# Designing a nanobody against phosphoheptose isomerase

The target was bacterial phosphoheptose isomerase: MQSFIAKQLQDHLALFQKMEAELTAPVAELAERLIETFKIGNKLLIMGNGGSAADAQHFAGEIVSRFRIERPGLPAIALSTDTSIITAIGNDYGFERIFSRQVEALAVPGDAVIGISTSGNSPNVQKALEVARQAGCTTIGLLGKDGGSIKAVCDIPLIIPSNDTPRVQEGHIAVIHILCDLIEQGLFGIFAGEGR

The starting nanobody, numbered sequentially rather than by an antibody scheme, was: QVKLQESGGGLVQPGGSLRLSCASSVPIFSFNVMGWYRQAPGKQRELVAGIGFDDYSEYADSVKGRFTISRDDAKNTVFLQMNSLTTEDTAVYYCNAWRWRSRERLHYWGQGTQVTVSS

A model of the two together, with the target as the first chain:
């Protein structure tokens, strides 16, 4: 039992060393894009399935409320939270459309739409990002493995370099927290708008 | 009405130290950030240091490692400890506090205190 636990913790450590080597520049680029989205008065729409639905909700909660800085609320919506909307769309159009129909209704040009998919192949996430791109939104993927088919429809694909779903989700929540910190500092930090 | 009063400025030799104080007429935990700006002759006012109600602080690159900002909520006072001063630190130092009003910072300013670093 203990060696099995240690193996998973070691896999996490190895993944995060790889992320440090490969993802700092991509995460910085994504943070700058999200900062600009808020500066021009636009919003985030975030979606995913299962544990990635919880990650979407977690991300939106940090943005709407706060992460570390006392500041005004910022506009973000997790598309996994309204059971009436999800079940209505699922019943009327099928589960593949539960996020894309919401993007159609809510997105405006300049919004950022973030799809979370550990496999990179979730059909309802891919459909939402396709609709978002057609609506003039920035499309972002928090992905895993090889990025799957979803990476091709993202303006900014951020791929956690692991084939193991639990490790990918650990990478996603770490990136989400880093992004929340960067967004707050860029918009509301003590030196935001000031020379350093 | 919010009033901020600076003290502790003066003349000091290069390499010397000064401690600036800013007393607030209202509880300082009511502000999001308190801080210090400075304006040298012929230059734009620049942020030097700031401190949040959670004691998180940040510094301009030119003063990092030499200046320390701190707060005493019981005394409604913010301090700027300035060490290893150079002639480039010569300026009027302004106490500043702000809080969010909608998406904008609502600033309050002191009248300033002169710091002169000269041999």
């Amino acid at each position: 039992m203990q060696s099995f636990i240690a193996k998973q913790l070691q896999d996490h450590l190895a993944l995060f060393q790889k992320m440090e080597a490969e993802l700092t520049a991509p995460v910085a680029e994504l943070a700058e894009r999200l900062i600009e989205t808020f500066k021009i008065g636009n919003k985030l729409l975030i979606m995913g399935n299962g544990g990635s639905a919880a990650d979407a909700q977690h991300f939106a909660g940090e943005i709407v409320s706060r992460f570390r800085i006392e500041r005004p609320g910022l506009p973000a919506i997790a598309l996994s939270t309204d059971t009436s909307i999800i079940t209505a769309i699922g019943n009327d159009y099928g589960f593949e459309r539960i996020f894309s129909r919401q993007v159609e209704a809510l997105a405006v040009p300049g919004d950022a739409v973030i799809g979370i998919s550990t496999s990179g192949n979730s059909p309802n996430v891919q459909k939402a990002l396709e609709v978002a791109r057609q609506a003039g939104c920035t499309t972002i993927g928090l992905l895993g493995k090889d990025g799957g088919s979803i990476k091709a429809v993202c303006d900014i694909p951020l791929i956690i370099p692991s084939n193991d779903t639990p490790r990918v989700q650990e990478g996603h929540i770490a990136v989400i927290h880093i992004l929340c910190d960067l967004i707050e500092q860029g918009l509301f930090g003590i030196f935001a708008g000031e020379g350093r | 009405q919010v009033k901020l009063q600076e003290s502790g400025g003066g003349l000091v030799q290069p390499g010397g130290s000064l401690r600036l104080s800013c007393a607030s007429s209202v509880p300082i935990f009511s502000f999001n950030v308190m801080g210090w700006y400075r304006q040298a002759p012929g230059k734009q006012r620049e942020l030097v240091a700031g401190i949040g109600f959670d004691d998180y602080s940040e510094y301009a690159d030119s003063v990092k490692g030499r200046f320390t900002i701190s707060r005493d909520d019981a005394k409604n006072t913010v301090f700027l400890q300035m060490n290893s001063l150079t002639t480039e630190d010569t300026a009027v130092y302004y106490c500043n506090a702000w809080r969010w009003r909608s998406r904008e910072r609502l600033h309050y300013w002191g009248q300033g205190t002169q710091v002169t670093v000269s041999s």

All structures and binding effects described here were computed, not measured.

1. Put simply, V33L + Y59R + R103K + R105W was predicted to make the nanobody stick far less tightly than the starting design. In the binder's CDR3, R103 and R105 had hydrogen-bonded to the target's backbone at G73 and G189. V33 in CDR1 had rested on the target's I190, while Y59 in CDR2 only grazed its F191 and R196. Replacing both arginines may have cost those bonds, but the variant had no reliable pose to check.

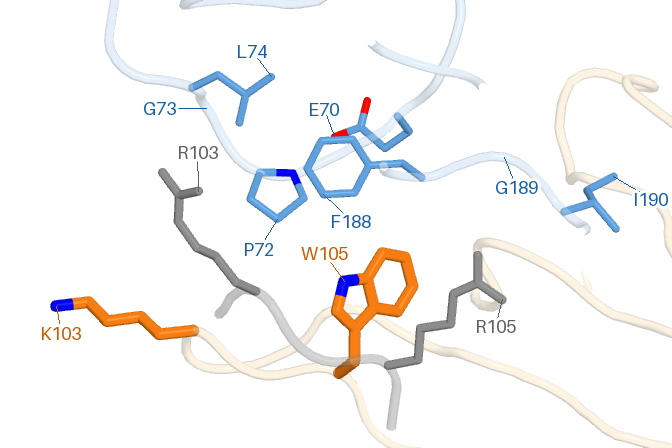
R105W and R103K overlaid on the earlier pose near target P72, G73 and G189, with old side chains gray, new ones orange and target residues blue. Dashes in these pictures mark polar contacts in a single prediction; the text goes by what most predictions agree on, which may be fewer bonds.

2. For S57K + W100Y + S102N + R105G, predicted binding went sharply downward, and the complex became uncertain. The binder's S57 and S102 had been marginal contacts, but its W100 had lain against the target's R71, P72 and F188 and hydrogen-bonded to the backbone of E70. A smaller ring there, with no side chain left at 105, plausibly weakened CDR3's hold.

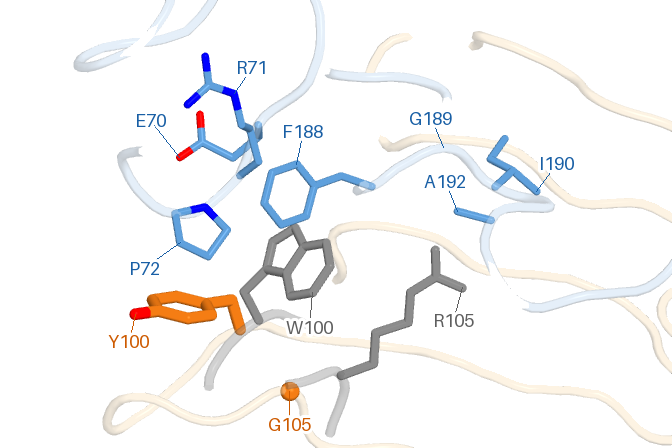
W100Y and R105G overlaid on the earlier pose near target E70, P72, F188 and G189.

3. The G52T + S102G variant was a better predicted binder than the starting design. In CDR2, G52 had hardly reached the target's I190, whereas threonine packed against it. Position 102 brushed the target's P72 both before and after. Giving an isoleucine more surface to lean on seemed the likelier source of the gain, though the substitutions were not tested separately. This became the working design.

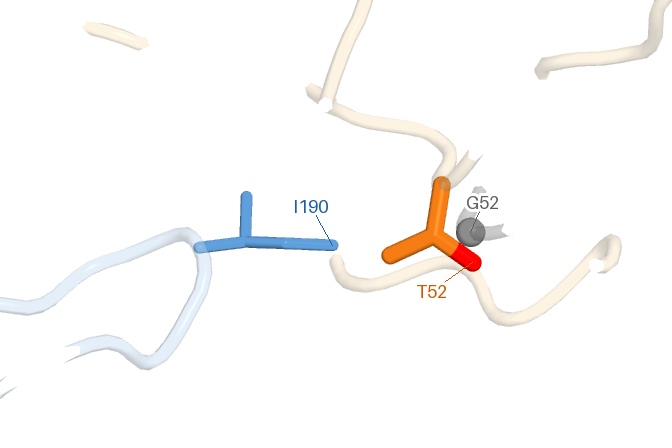
G52T beside target I190.

4. N32H + W100Y loosened the nanobody's predicted grip relative to the working design. Histidine at 32 in CDR1 only skimmed the target's E70, as asparagine had. Tyrosine at 100 still packed on the target's P72 and F188, but lost tryptophan's contact with R71 and its hydrogen bond to the E70 backbone. The smaller ring, lacking the indole NH, probably explained the decline.

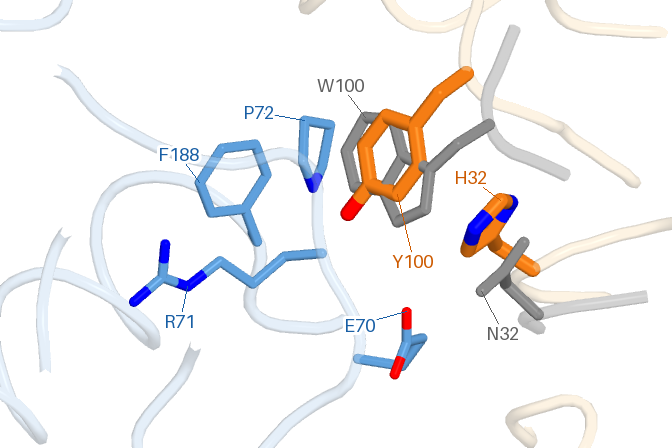
W100Y and N32H with target E70, R71, P72 and F188.

5. With G50D + E58A + W100F + R103P, computed binding fell steeply and no dependable pose emerged. In CDR2, alanine removed E58's salt bridge to the target's R196, and aspartate at 50 put a charge near its hydrophobic I190. In CDR3, neither phenylalanine nor proline could donate hydrogen bonds as W100 and R103 had. Any of these might have mattered.

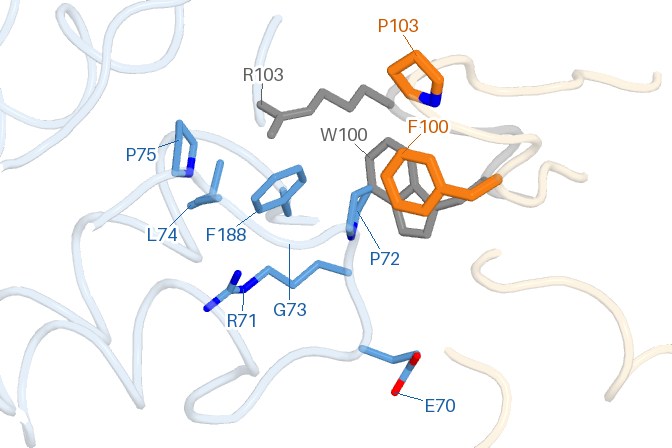
W100F and R103P overlaid on the earlier pose near target E70, P72, G73 and F188.

6. The S57T + G102Q variant was expected to bind less well than the working design. The binder's position 57 lost its faint touch on the target's I190, and glutamine at 102 grazed the target's P72 much as glycine had. Such small contact changes did not explain the result.

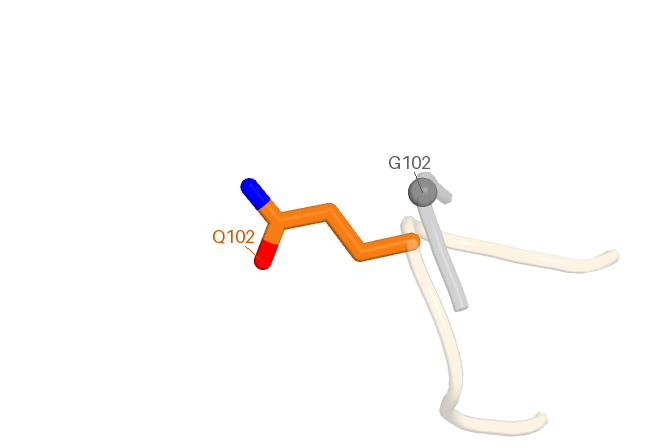
G102Q, with no target residue close enough to be drawn.

7. In short, G102D + R103K made the nanobody stick less tightly in the prediction. Aspartate at 102 lost the light contact with the target's P72. Lysine at 103 still packed on that proline, but did not reproduce arginine's hydrogen bond to the target's G73 backbone. Keeping the positive charge was apparently not enough, although the aspartate may have contributed to the loss.

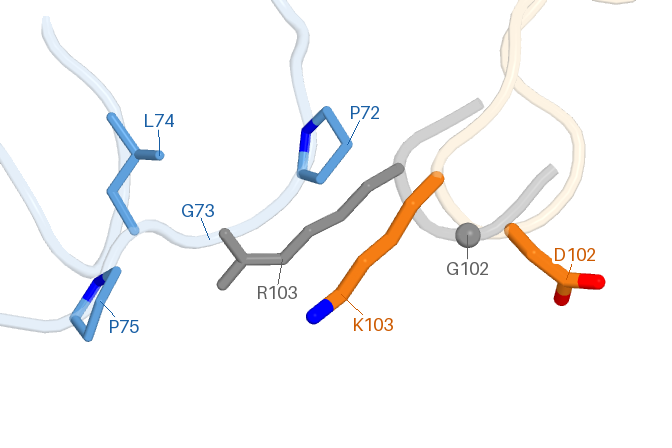
R103K and G102D near target P72, G73 and L74.

8. After N32R + G50D, the direction of predicted binding was strongly downward, with no trustworthy pose. The binder's N32 had only skimmed the target's E70, and its G50 the target's I190. An arginine near a glutamate looks attractive, but aspartate at 50 may have forced a charge into a tight, nonpolar space. G50D had also been part of design 5.

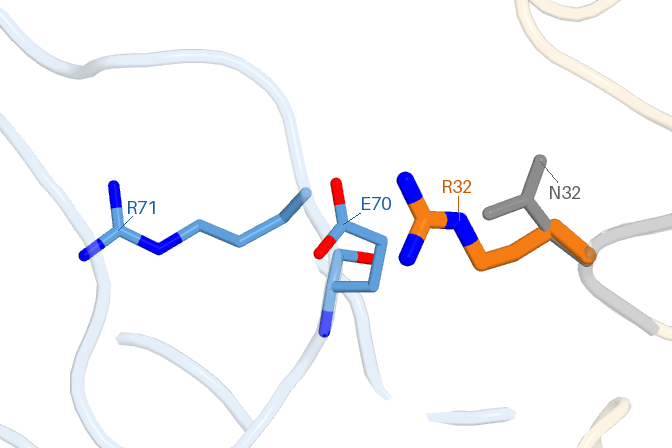
N32R overlaid on the earlier pose near target E70 and R71.

9. Against this target, Y56F + E58L + R103K + R105K was a much poorer predicted binder than the working design. The binder's Y56 had packed on the target's I190, and its E58 on I190 and F191 while pairing with R196. Leucine could offer packing but no salt bridge, and the lysines might not have matched the arginines' hydrogen bonds. Without a settled pose, these remained guesses.

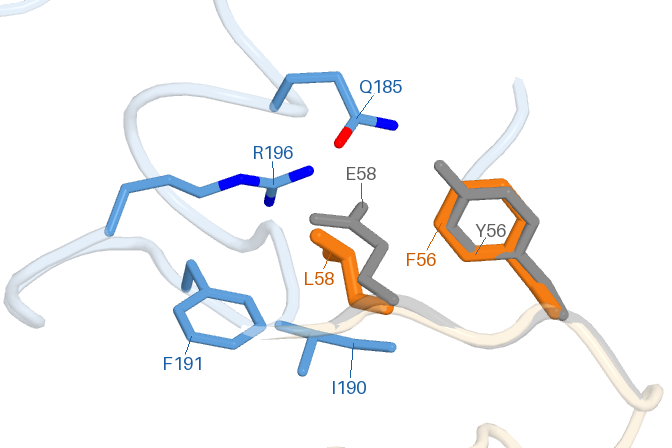
E58L and Y56F overlaid on the earlier pose near target I190, F191 and R196.

10. W98R + W100Y + R103V + H107D, all in CDR3, was predicted to make the nanobody hold on more tightly. W98 had made no lasting contact, but arginine there hydrogen-bonded to the target's backbone at G189 and I190 and packed on I190. Valine at 103 gave up the target's P72 and G73 for its helical residues F38 and K39. Y100 kept only the packing on the target's P72 and F188, and position 107 stayed out of contact.

Unchanged residues shifted roles too. The binder's R105 traded its bond to the target's G189 for a salt bridge with E194, and the binder's D61 stopped packing on the target's R196. Since W100Y had accompanied a loss in design 4, the loop's new contacts probably outweighed its cost. All four substitutions joined the working design.

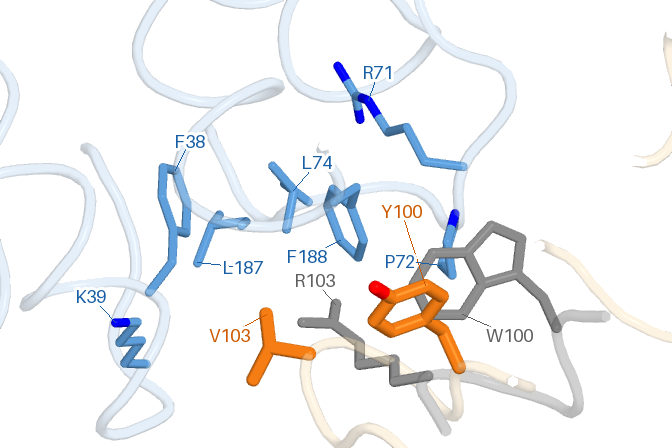
W100Y and R103V with target F38, K39, P72 and F188.

11. For F53L + V103P, modelled binding went down from the new working design. Leucine at 53 in CDR2 lost phenylalanine's packing on the target's E70. Proline at 103 kept the target's F38 but no longer met K39, and may also have constrained the loop. Both substitutions shed contacts, so neither could take sole blame.

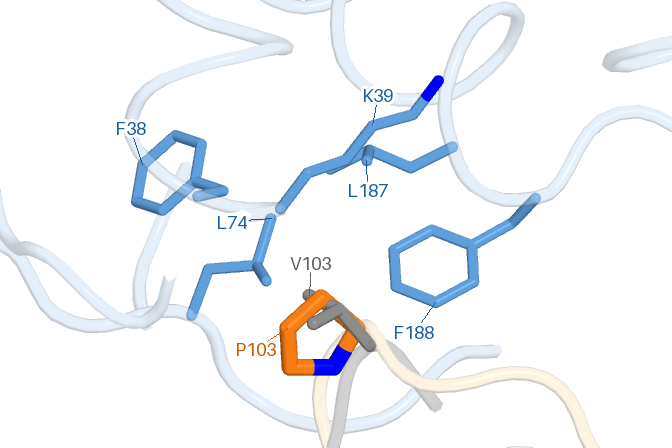
V103P near target F38, K39 and L187.

12. The S57T + E58Y + Y100R + R105P variant was predicted to bind far worse than the working design, and could not be placed with confidence. The binder's S57 had been peripheral, but its E58 and R105 had formed salt bridges with the target's R196 and E194, which tyrosine and proline could not do. Arginine at 100 also replaced a ring that suited the target's nonpolar P72 and F188.

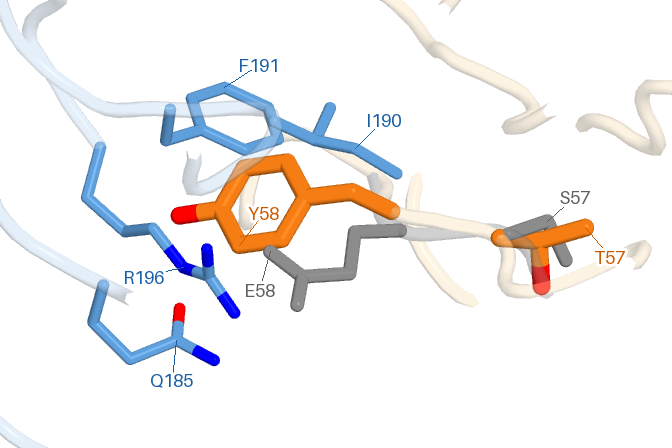
E58Y and S57T overlaid on the earlier pose near target I190, F191 and R196.

13. Put simply, N32H + D55G left the nanobody's predicted grip about as it was. Histidine at 32 brushed the target's E70, R71 and P72, where asparagine now had no steady contact. Position 55 in CDR2 stayed clear of the target either way. Such light touches seemed to add little, and the working design was unchanged.

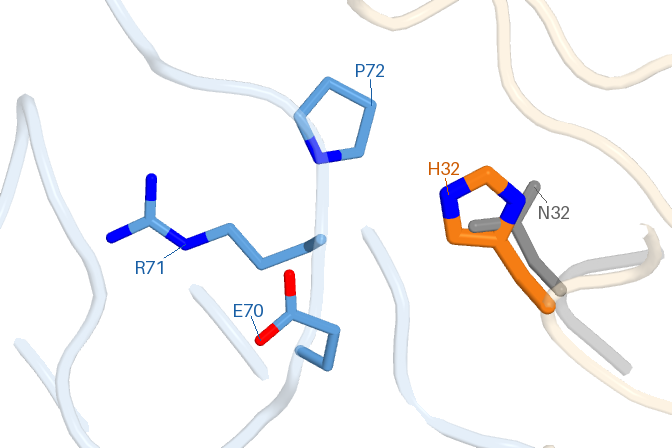
N32H beside target E70, R71 and P72.

14. I51Y + T52F + G102D + V103P sent computed binding a long way down and left the pose unresolved. The binder's T52 had packed on the target's I190, with I51 just in reach, so two aromatic rings may have crowded that spot. G102D and V103P, beside the target's P72 and F38 respectively, had each already appeared in a weaker design.

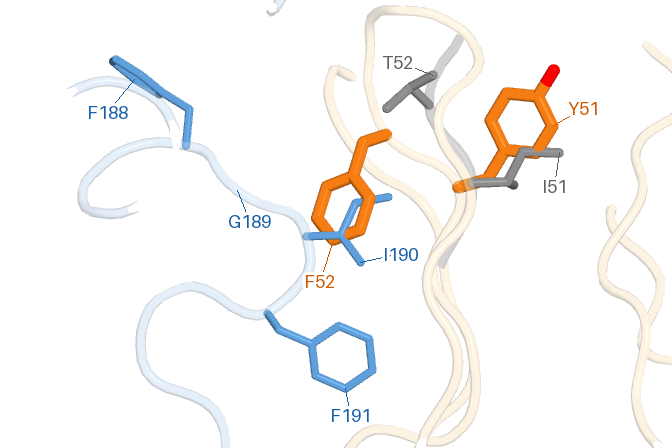
T52F and I51Y overlaid on the earlier pose near target G189, I190 and F191.

15. The S30R + N32H + V33I + F53I variant was a stronger predicted binder than the working design. In CDR1, H32 now packed on the target's P72, and I33 kept valine's contact with the target's I190 using a slightly larger side chain. R30 made no steady contact. I53 preserved the packing on the target's E70 that leucine had lost in design 11. N32H had brought no gain in design 13, so its neighbours may have helped seat it or contributed directly. All four were carried forward.

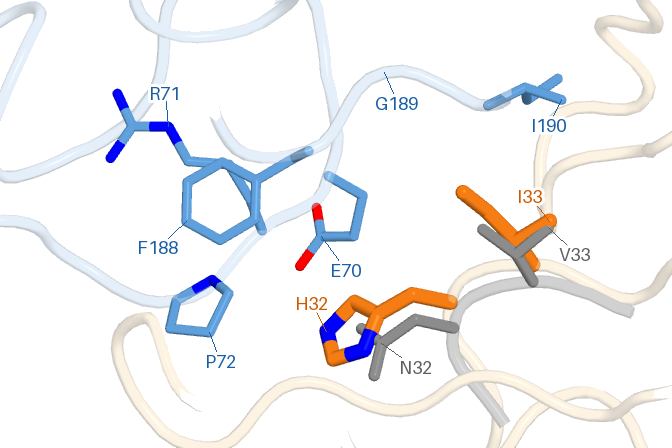
V33I and N32H with target E70, P72 and I190.

16. With G50D + Y59R + Y100F + R105N, expected binding dropped heavily, and the pose was unreliable. Phenylalanine at 100 retained a ring for the target's P72 and F188, but neutral asparagine at 105 could not form the salt bridge to its E194. G50D again brought a charge toward the target's I190, while Y59R put a positive side chain near its positive R196.

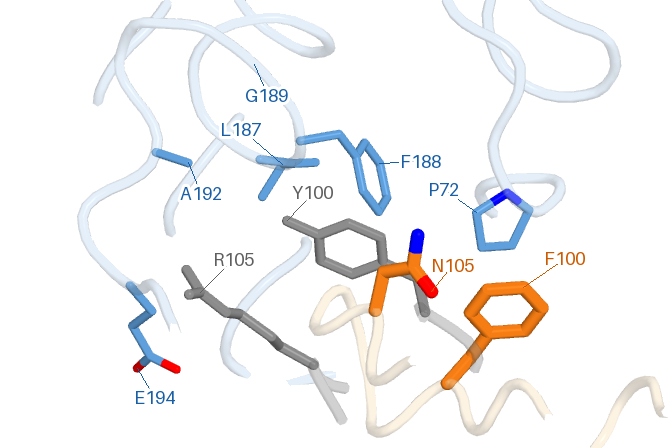
Y100F and R105N near target P72, F188 and E194.

17. S57G + Y100Q + V103K + R105T was predicted to make the nanobody cling far less tightly, with no convincing complex. The binder's S57 had contributed little contact. Glutamine at 100 removed the ring on the target's P72 and F188, lysine at 103 risked repelling its K39, and threonine at 105 left its E194 without that charged partner. The effects could not be separated.

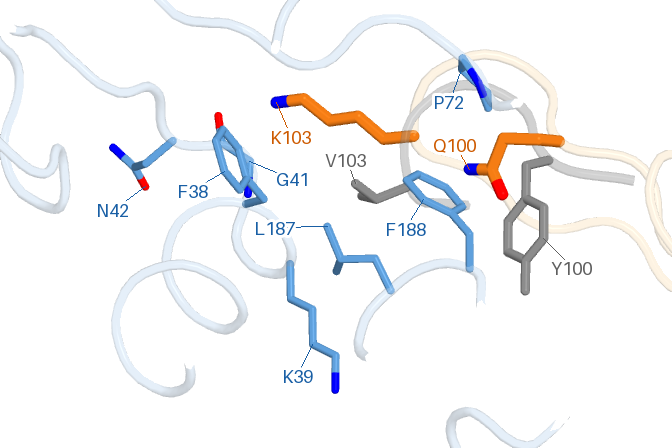
Y100Q and V103K overlaid on the earlier pose near target F38, K39, P72 and F188.

18. Finally, the G50S + T52V + Y59L + R105I variant was a far weaker predicted binder than the working design, again without a firm pose. Serine at 50 and valine at 52 were modest changes near the target's I190, and the binder's Y59 had only grazed the target's F191 and R196. Losing R105's salt bridge to the target's E194 was a plausible cause, though not an isolated one.

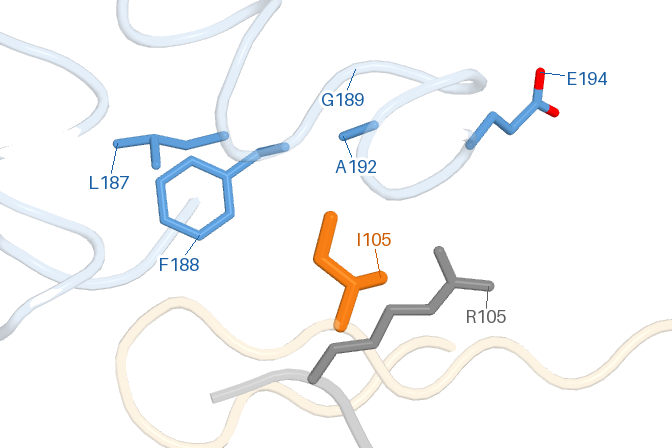
R105I near target G189, A192 and E194.

The best design overall was design 15, with a confidently modelled interface and far better predicted binding than the start. It carried S30R + N32H + V33I + G52T + F53I + W98R + W100Y + S102G + R103V + H107D.

Its sequence was: QVKLQESGGGLVQPGGSLRLSCASSVPIFRFHIMGWYRQAPGKQRELVAGITIDDYSEYADSVKGRFTISRDDAKNTVFLQMNSLTTEDTAVYYCNARRYRGVERLDYWGQGTQVTVSS

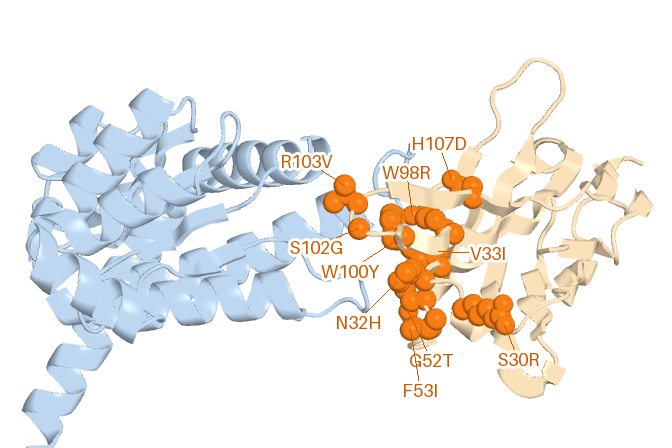
The whole final complex, with the target pale blue, the binder pale orange and side chains that differ from the start as orange spheres.

The predictions favored a binder that wrapped the loop near the target's C-terminus. The target's I190 was the hub, packed by the binder's I33, L47, T52, Y56, E58 and R98, with L47, E58 and A60 covering the neighbouring F191. Compact, branched side chains suited binder positions 33 and 52, and arginine at 98 supplied hydrogen bonds to the target's backbone.

Complementary charges flanked this patch. The binder's E58 paired with the target's R196, whose backbone also bonded to that of the binder's D61, although the binder's K64 left a like charge nearby. The target's E194 took a salt bridge from the binder's R105 and a hydrogen bond from its framework Y37. Elsewhere, the predictions favored an aromatic ring at 100 against the target's P72 and F188, histidine at 32 on P72, isoleucine at 53 on E70, and valine at 103 on F38 and K39.

The predictions argued against replacing the binder's G50, E58, Y59 or R105, since every design that did so fared far worse. They also disfavored a non-aromatic residue at 100, proline or lysine at 103, and bulky rings at 51 and 52. All of these came bundled with other substitutions, so they are cautions about combinations, with no single residue proven responsible.